Side-chain requirements for a minibinder against a Chryseobacterium DUF1573 protein

The surface covered by the binder was a patch formed mostly by loops on a DUF1573 domain-containing protein from Chryseobacterium, where prolines and aliphatic side chains lay among charged residues. All structures and binding effects described here were computational estimates, which experiments would have to confirm.

Target sequence: MKKLQITALLAVMAFSPFYAGVLPADNTSIVKTVADAIKWNSESIDVGKIPQGKPKIIRFEFTNTSSKPIIIENVAPSCGCTTADYTKDPILPGKKGFVEASYNAAAVGPFMKTVNVTTSDSKTPKTLSFKGVVAS

Starting 89-residue minibinder: GKKYKIEEEDKPETFLLIFTYYVRKQFDKKGLKGSYKNHALKFLEEIKEEVYEKMKKFYMKNYGLSEKEIKKYYNEALKEFKKKIKKQQ

A model of the two together, with the target as the first chain:
Amino acid sequence: MKKLQITALLAVMAFSPFYAGVLPADNTSIVKTVADAIKWNSESIDVGKIPQGKPKIIRFEFTNTSSKPIIIENVAPSCGCTTADYTKDPILPGKKGFVEASYNAAAVGPFMKTVNVTTSDSKTPKTLSFKGVVAS
Amino acid sequence: GKKYKIEEEDKPETFLLIFTYYVRKQFDKKGLKGSYKNHALKFLEEIKEEVYEKMKKFYMKNYGLSEKEIKKYYNEALKEFKKKIKKQQ
Repeated sequence: MKKLQITALLAVMAFSPFYAGVLPADNTSIVKTVADAIKWNSESIDVGKIPQGKPKIIRFEFTNTSSKPIIIENVAPSCGCTTADYTKDPILPGKKGFVEASYNAAAVGPFMKTVNVTTSDSKTPKTLSFKGVVAS
Repeated sequence: GKKYKIEEEDKPETFLLIFTYYVRKQFDKKGLKGSYKNHALKFLEEIKEEVYEKMKKFYMKNYGLSEKEIKKYYNEALKEFKKKIKKQQ
């Protein structure tokens, strides 16, 4: 039986220096569970053509498919042209959470941007993407 | 309403997660967004009863746990959180 390394958990502080090193109980002898705790409606959204200078809101939703509460710990857009809002409260089993990106659409032309999302169920961030073309 | 179920072996981890969430909310509420490390244990002692009350409401509403169960796992989460703070000092 393989020993699994402790996955650093989550705590709200996974990306905050204030809470570095918060760990769950050791998981030394358990077979790794493969099932995803989160199911995203879409991980990639094409917004098509959008007007220059009018911010575009792109909404990503997921469902907590696990039996445990999930917290969105961090949301990091790939550029300063994007800001993000997200569900702050715990997402209960079967309930939905969201990440919304606001893209400023300042530069004319095609674009592809990402948002990295860290949730309490996983050590590895999820990469969401959106693309389109800004027209003048 | 519907009550969700947490397996016994998952309770320590989930309680620590929710404990940490409410601690973070208290830090944000007080405007302590700088370094918490220098005063973390003192601040924790100031807020721990409010954190308990929030966790009690959360687990009674959503999971139907008794106050006795909530207090047991809250105390374990508090203890574990303090240990991690002390190791960082």

The binder's first helix lay across target K68, P69, I71, D89, P90 and S120, while its second helix and N-terminal loop met target P90, L92 and P93. Each variant was built on, and compared with, the best design so far, termed the working design.

The first variant, Y36K+K37R+F81L+K84R, altered residues of the second and third helices that had no stable contact with the target. In the model, binding moved downward. R84 only grazed target M13, the binder shifted, and its T14 lost target K68. The cause may have been indirect, and could not be assigned to any one mutation.

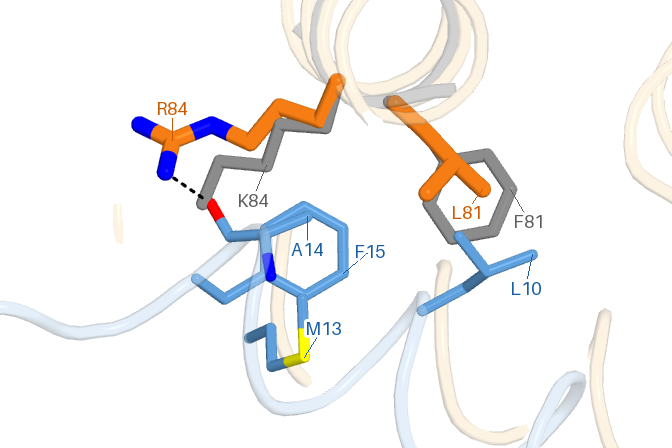
K84R and F81L near target M13, A14 and F15, with old side chains in gray, new ones in orange and target residues in blue. Here and below, any dashes link polar atoms that lie close in one sampled model; the discussion ignores those that don't recur across predictions.

D10I replaced a first-helix aspartate that rested against target K68. With this mutation, the target was expected to be held far more weakly. No reliable bound arrangement emerged. Isoleucine removed a negative charge beside a lysine and placed a branched side chain near the start of the helix, and either could have mattered.

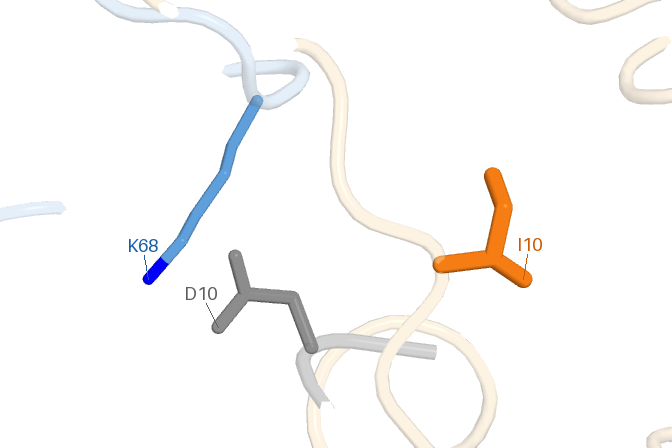
D10I, overlaid on the earlier pose beside target K68.

Y4M+T20N+Y21H+F58L changed the non-contacting T20 along with the binder's aromatic contacts: Y4 on target L92 and P93, F58 on target P90 and L92, and Y21 on target I71, P90 and D89, the last with a hydrogen bond. The combination seemed to hurt predicted binding severely. M4 lost L92, L58 lost P90 and H21 lost D89, although N20 reached target P24. Thinner packing around P90 and L92 was a plausible cause.

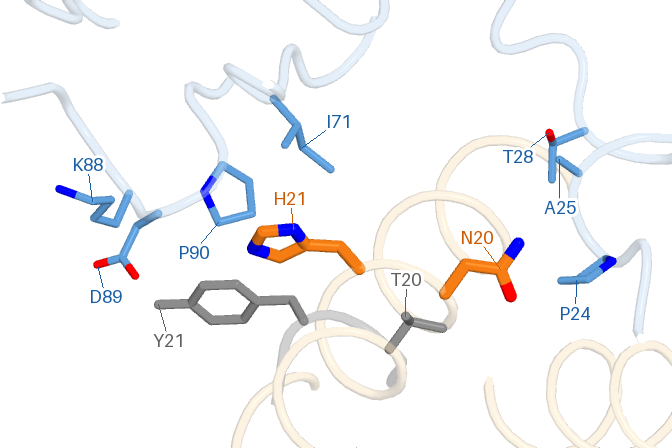
Y21H and T20N with target P24, I71, D89 and P90.

T14I+L17F+I18V+N62H altered the first-helix residues touching target K68 and P69 (T14), I71 and S120 (L17), and P69 and P90 (I18), as well as N62, which met target L92 from the second helix. Computed binding came out much weaker, and the complex could not be modelled with confidence. Resizing neighboring side chains together may have spoiled the fit of the helix.

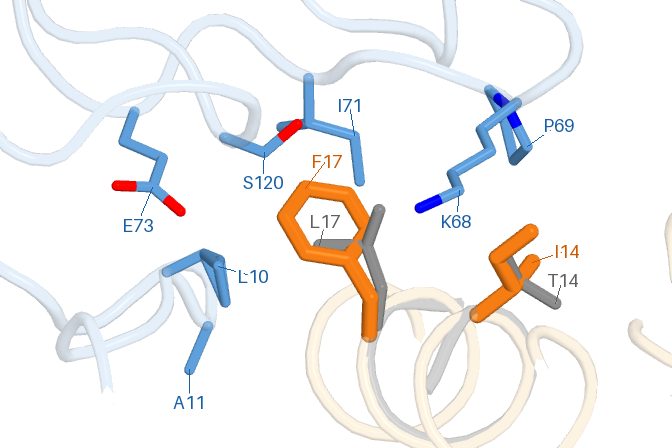
L17F and T14I, overlaid on the earlier pose near target K68, P69, I71 and S120.

In T14V+F27Q+E80Y+K84I, only T14, lying against target K68 and P69, had been a steady contact. The predicted effect was essentially neutral. Valine, similar in shape to threonine, kept those contacts, suggesting that the hydroxyl was dispensable. Y80 and I84 reached target A11 and F15, away from the main patch, with no net benefit.

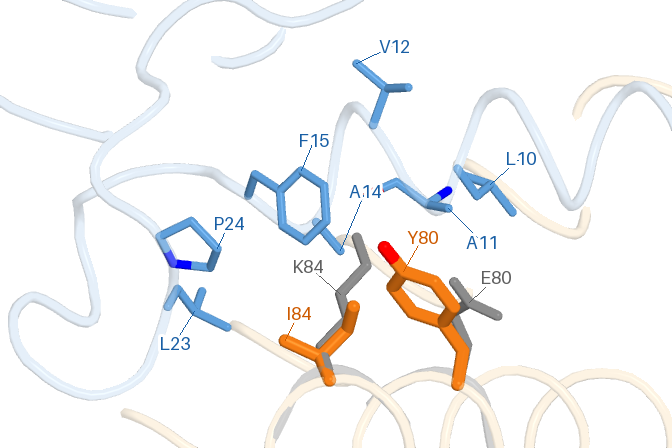
K84I and E80Y near target A11, A14 and F15.

Y21H was next made alone, replacing the tyrosine that lay on target I71 and P90 and hydrogen-bonded to D89. The calculation suggested better binding, and this variant became the working design. Histidine kept I71 and P90 but gave up D89. As the binder shifted, its K25 formed a salt bridge with D89 and its E13 another with target K68. The smaller ring probably allowed a position with better charge pairing, which implied that the earlier failure of a set containing Y21H depended on the accompanying mutations.

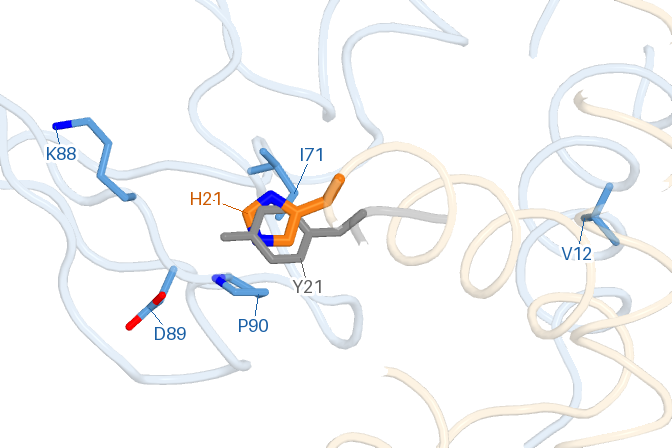
Y21H with target I71, K88, D89 and P90.

I18M exchanged the first-helix isoleucine seated on target P69 and P90. Modelled binding fell relative to the new working design. Methionine reached both prolines, but the binder moved: F58 gained target P69, while T14 lost it and Y63 lost target L92. A long, flexible chain apparently seated the helix less well than isoleucine.

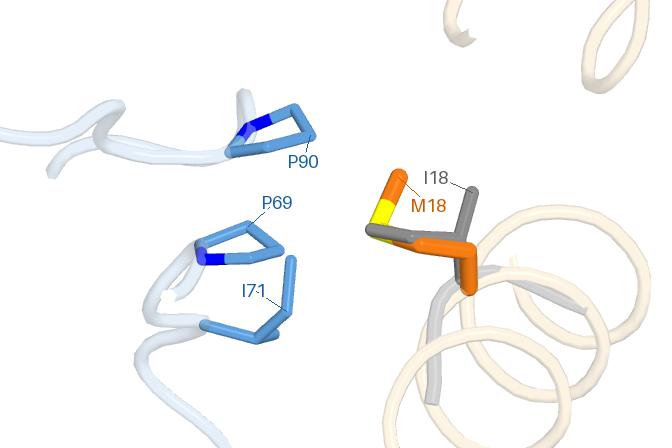
I18M with target P69, I71 and P90.

D10Y removed the aspartate that, in the working design, both touched target K68 and formed a salt bridge with it. A much looser hold on the target was predicted. Tyrosine merely brushed target K32 and S67 in a shifted complex. As with isoleucine, a larger uncharged residue seemed a poor substitute.

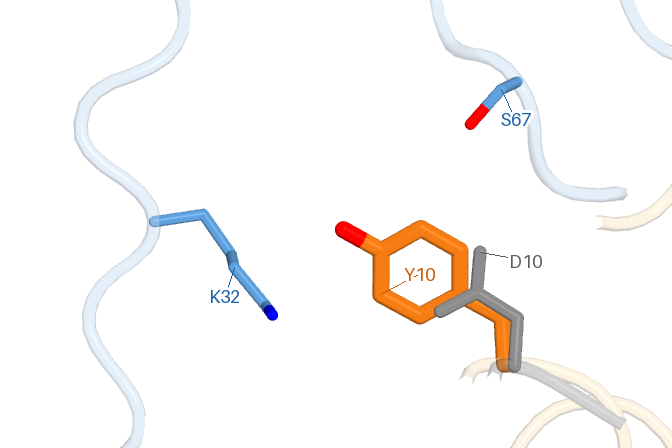
D10Y near target K32 and S67.

I18V trimmed a methyl group from the side chain resting on target P69 and P90. This appeared to harm computed binding greatly. Valine made only marginal contact with target P69 and I71 and lost P90, and a new hydrogen bond from binder H21 to the backbone of target K88 did not compensate. Read alongside methionine, the result suggested that this site needed both the reach and the shape of isoleucine.

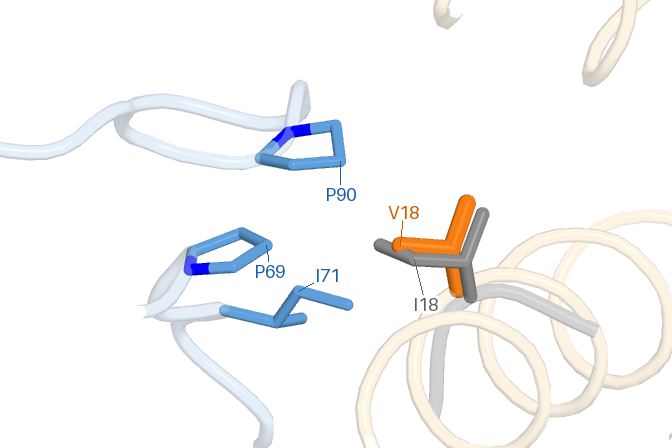
I18V with target P69, I71 and P90.

Y4M+E7L+E13L+L17K changed the loop residues Y4, on target L92 and P93, and E7, which had no steady partner. It also replaced E13, paired with target K68, and L17, lying on target I71 and S120. Predicted binding came out weaker. K17 formed a salt bridge with target E73 but left I71, M4 traded L92 for target S67, and both binder salt bridges to K68 disappeared. The new charge pair probably could not repay these losses, although their separate costs were unresolved.

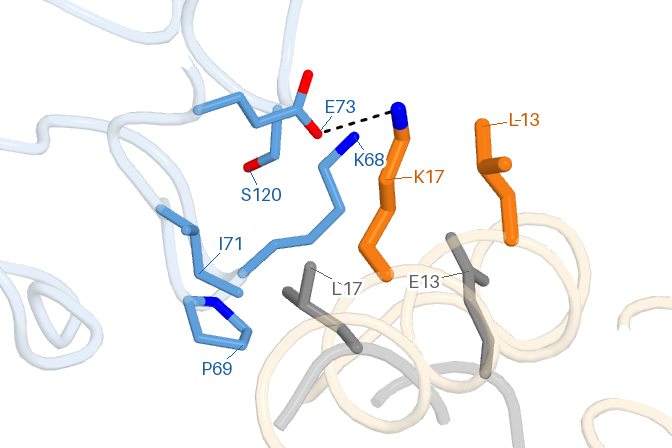
L17K and E13L with target K68, I71, E73 and S120.

D10L put leucine in place of the aspartate paired with target K68. The modelled effect was strongly unfavorable. Leucine found no lasting contact, and binder Y4 slipped from target L92. Because leucine generally suits helices, isoleucine's branching near the backbone was unlikely to be the whole explanation at this position; the common feature was loss of a small acidic residue.

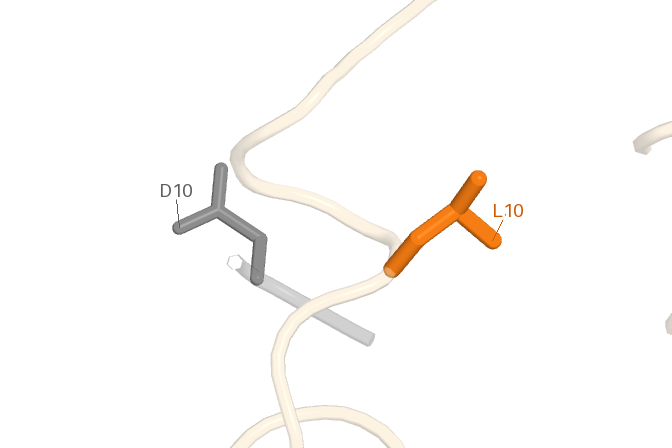
D10L, with no target residue near enough to be drawn.

F58M replaced the second-helix ring covering target P90 and L92. The calculation pointed to far poorer binding. Methionine lost P90 and scarcely reached L92, though binder Y4 gained a hydrogen bond to the backbone of target P93. Aromatic faces pack well against proline rings, which could explain why neither methionine nor, earlier, leucine retained P90.

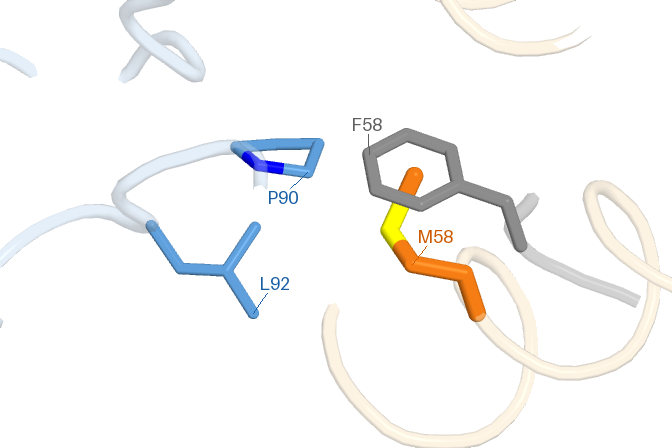
F58M with target P90 and L92.

E9P changed a glutamate near the beginning of the first helix that had no regular target partner. According to the model, binding dropped sharply, and no dependable complex was obtained. Direct contacts offered no explanation, but proline restricts the backbone and may have disturbed the placement of the neighboring D10.

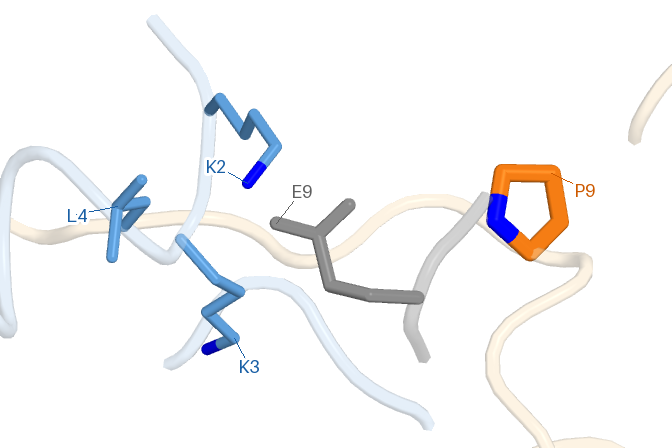
E9P, overlaid on the earlier pose near target K2, K3 and L4.

E7L, this time alone, replaced a loop glutamate with no persistent target contact. The target was expected to be held about equally tightly, and the mutation was not retained. Leucine likewise found no partner, consistent with a position outside the interface.

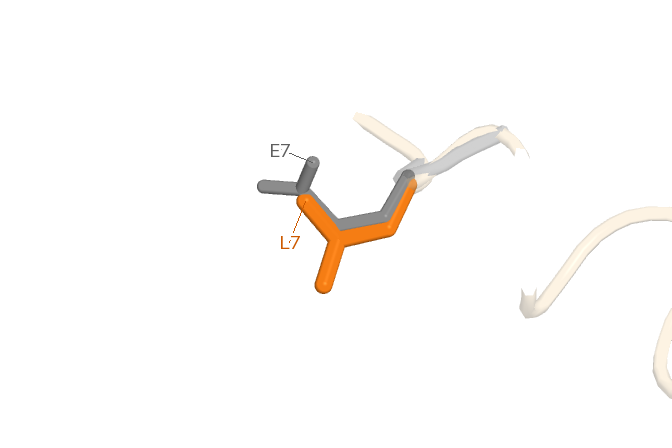
E7L, with no target residue within drawing range.

I6L+T14V+F58W+N75D altered the non-contacting I6 and N75, together with T14, now touching only target P69, and F58, on target P90 and L92. The set seemed to help predicted binding and was adopted as the working design. W58 spanned target P69, P90 and L92, V14 met K68 as well as P69, and L6 lightly touched K68. The broader ring was a plausible contributor, but no variant isolated it. Binder D10 stayed against K68 yet lost its salt bridge, so that bond alone probably did not explain the value of aspartate.

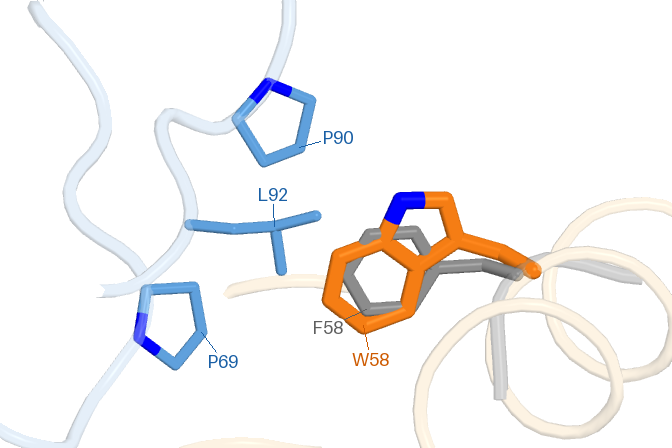
F58W with target P69, P90 and L92.

Y4E substituted the loop tyrosine lying on target L92 and P93. Computed binding came out about level with the working design, which was kept. Glutamate retained P93 but not L92, suggesting that an aromatic ring was not essential at this edge.

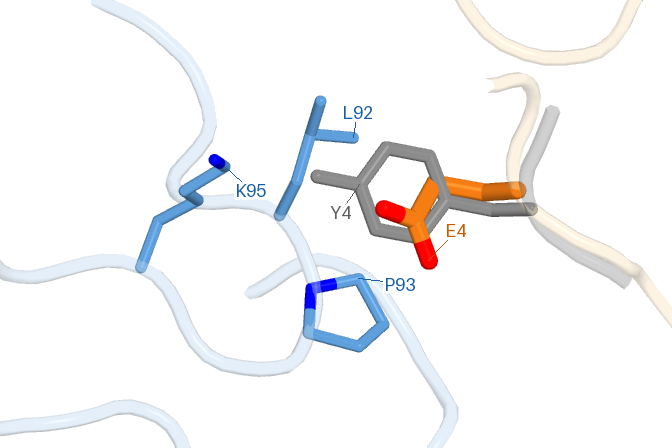
Y4E with target L92, P93 and K95.

The best design overall therefore carried I6L+T14V+Y21H+F58W+N75D. Its interface was modelled confidently, and it was predicted to bind better than the starting design.

Final sequence: GKKYKLEEEDKPEVFLLIFTHYVRKQFDKKGLKGSYKNHALKFLEEIKEEVYEKMKKWYMKNYGLSEKEIKKYYDEALKEFKKKIKKQQ

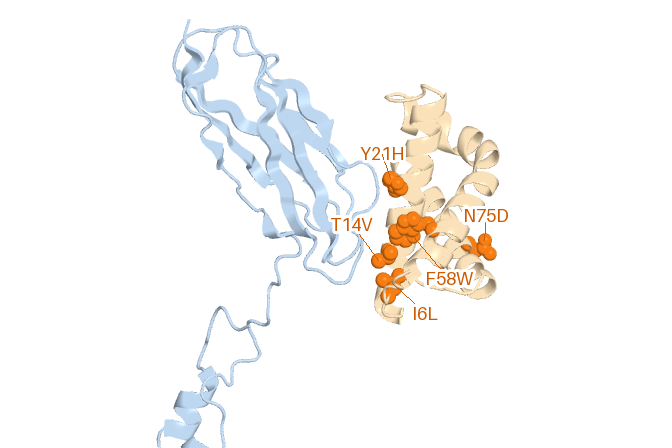
The final complex, with the target in pale blue, the binder in pale orange and side chains differing from the start as orange spheres.

Taken together, the predictions favored close nonpolar packing on target P69, I71, P90 and L92, flanked by complementary charges. On the binder, this meant isoleucine at 18, an aromatic ring at 58 (tryptophan in the best design), and histidine rather than tyrosine at 21. Threonine or valine suited position 14, while leucine at 17 covered target I71 and S120, though it was never varied alone, and N62 and Y63 bordered target L92. Around this core, the models favored keeping binder D10 and E13 beside target K68, and binder K25 opposite target D89. Positions 4 and 7 appeared more tolerant. The changes to avoid, on these predictions, were larger uncharged residues at 10, valine or methionine at 18, loss of the ring at 58, and proline at 9.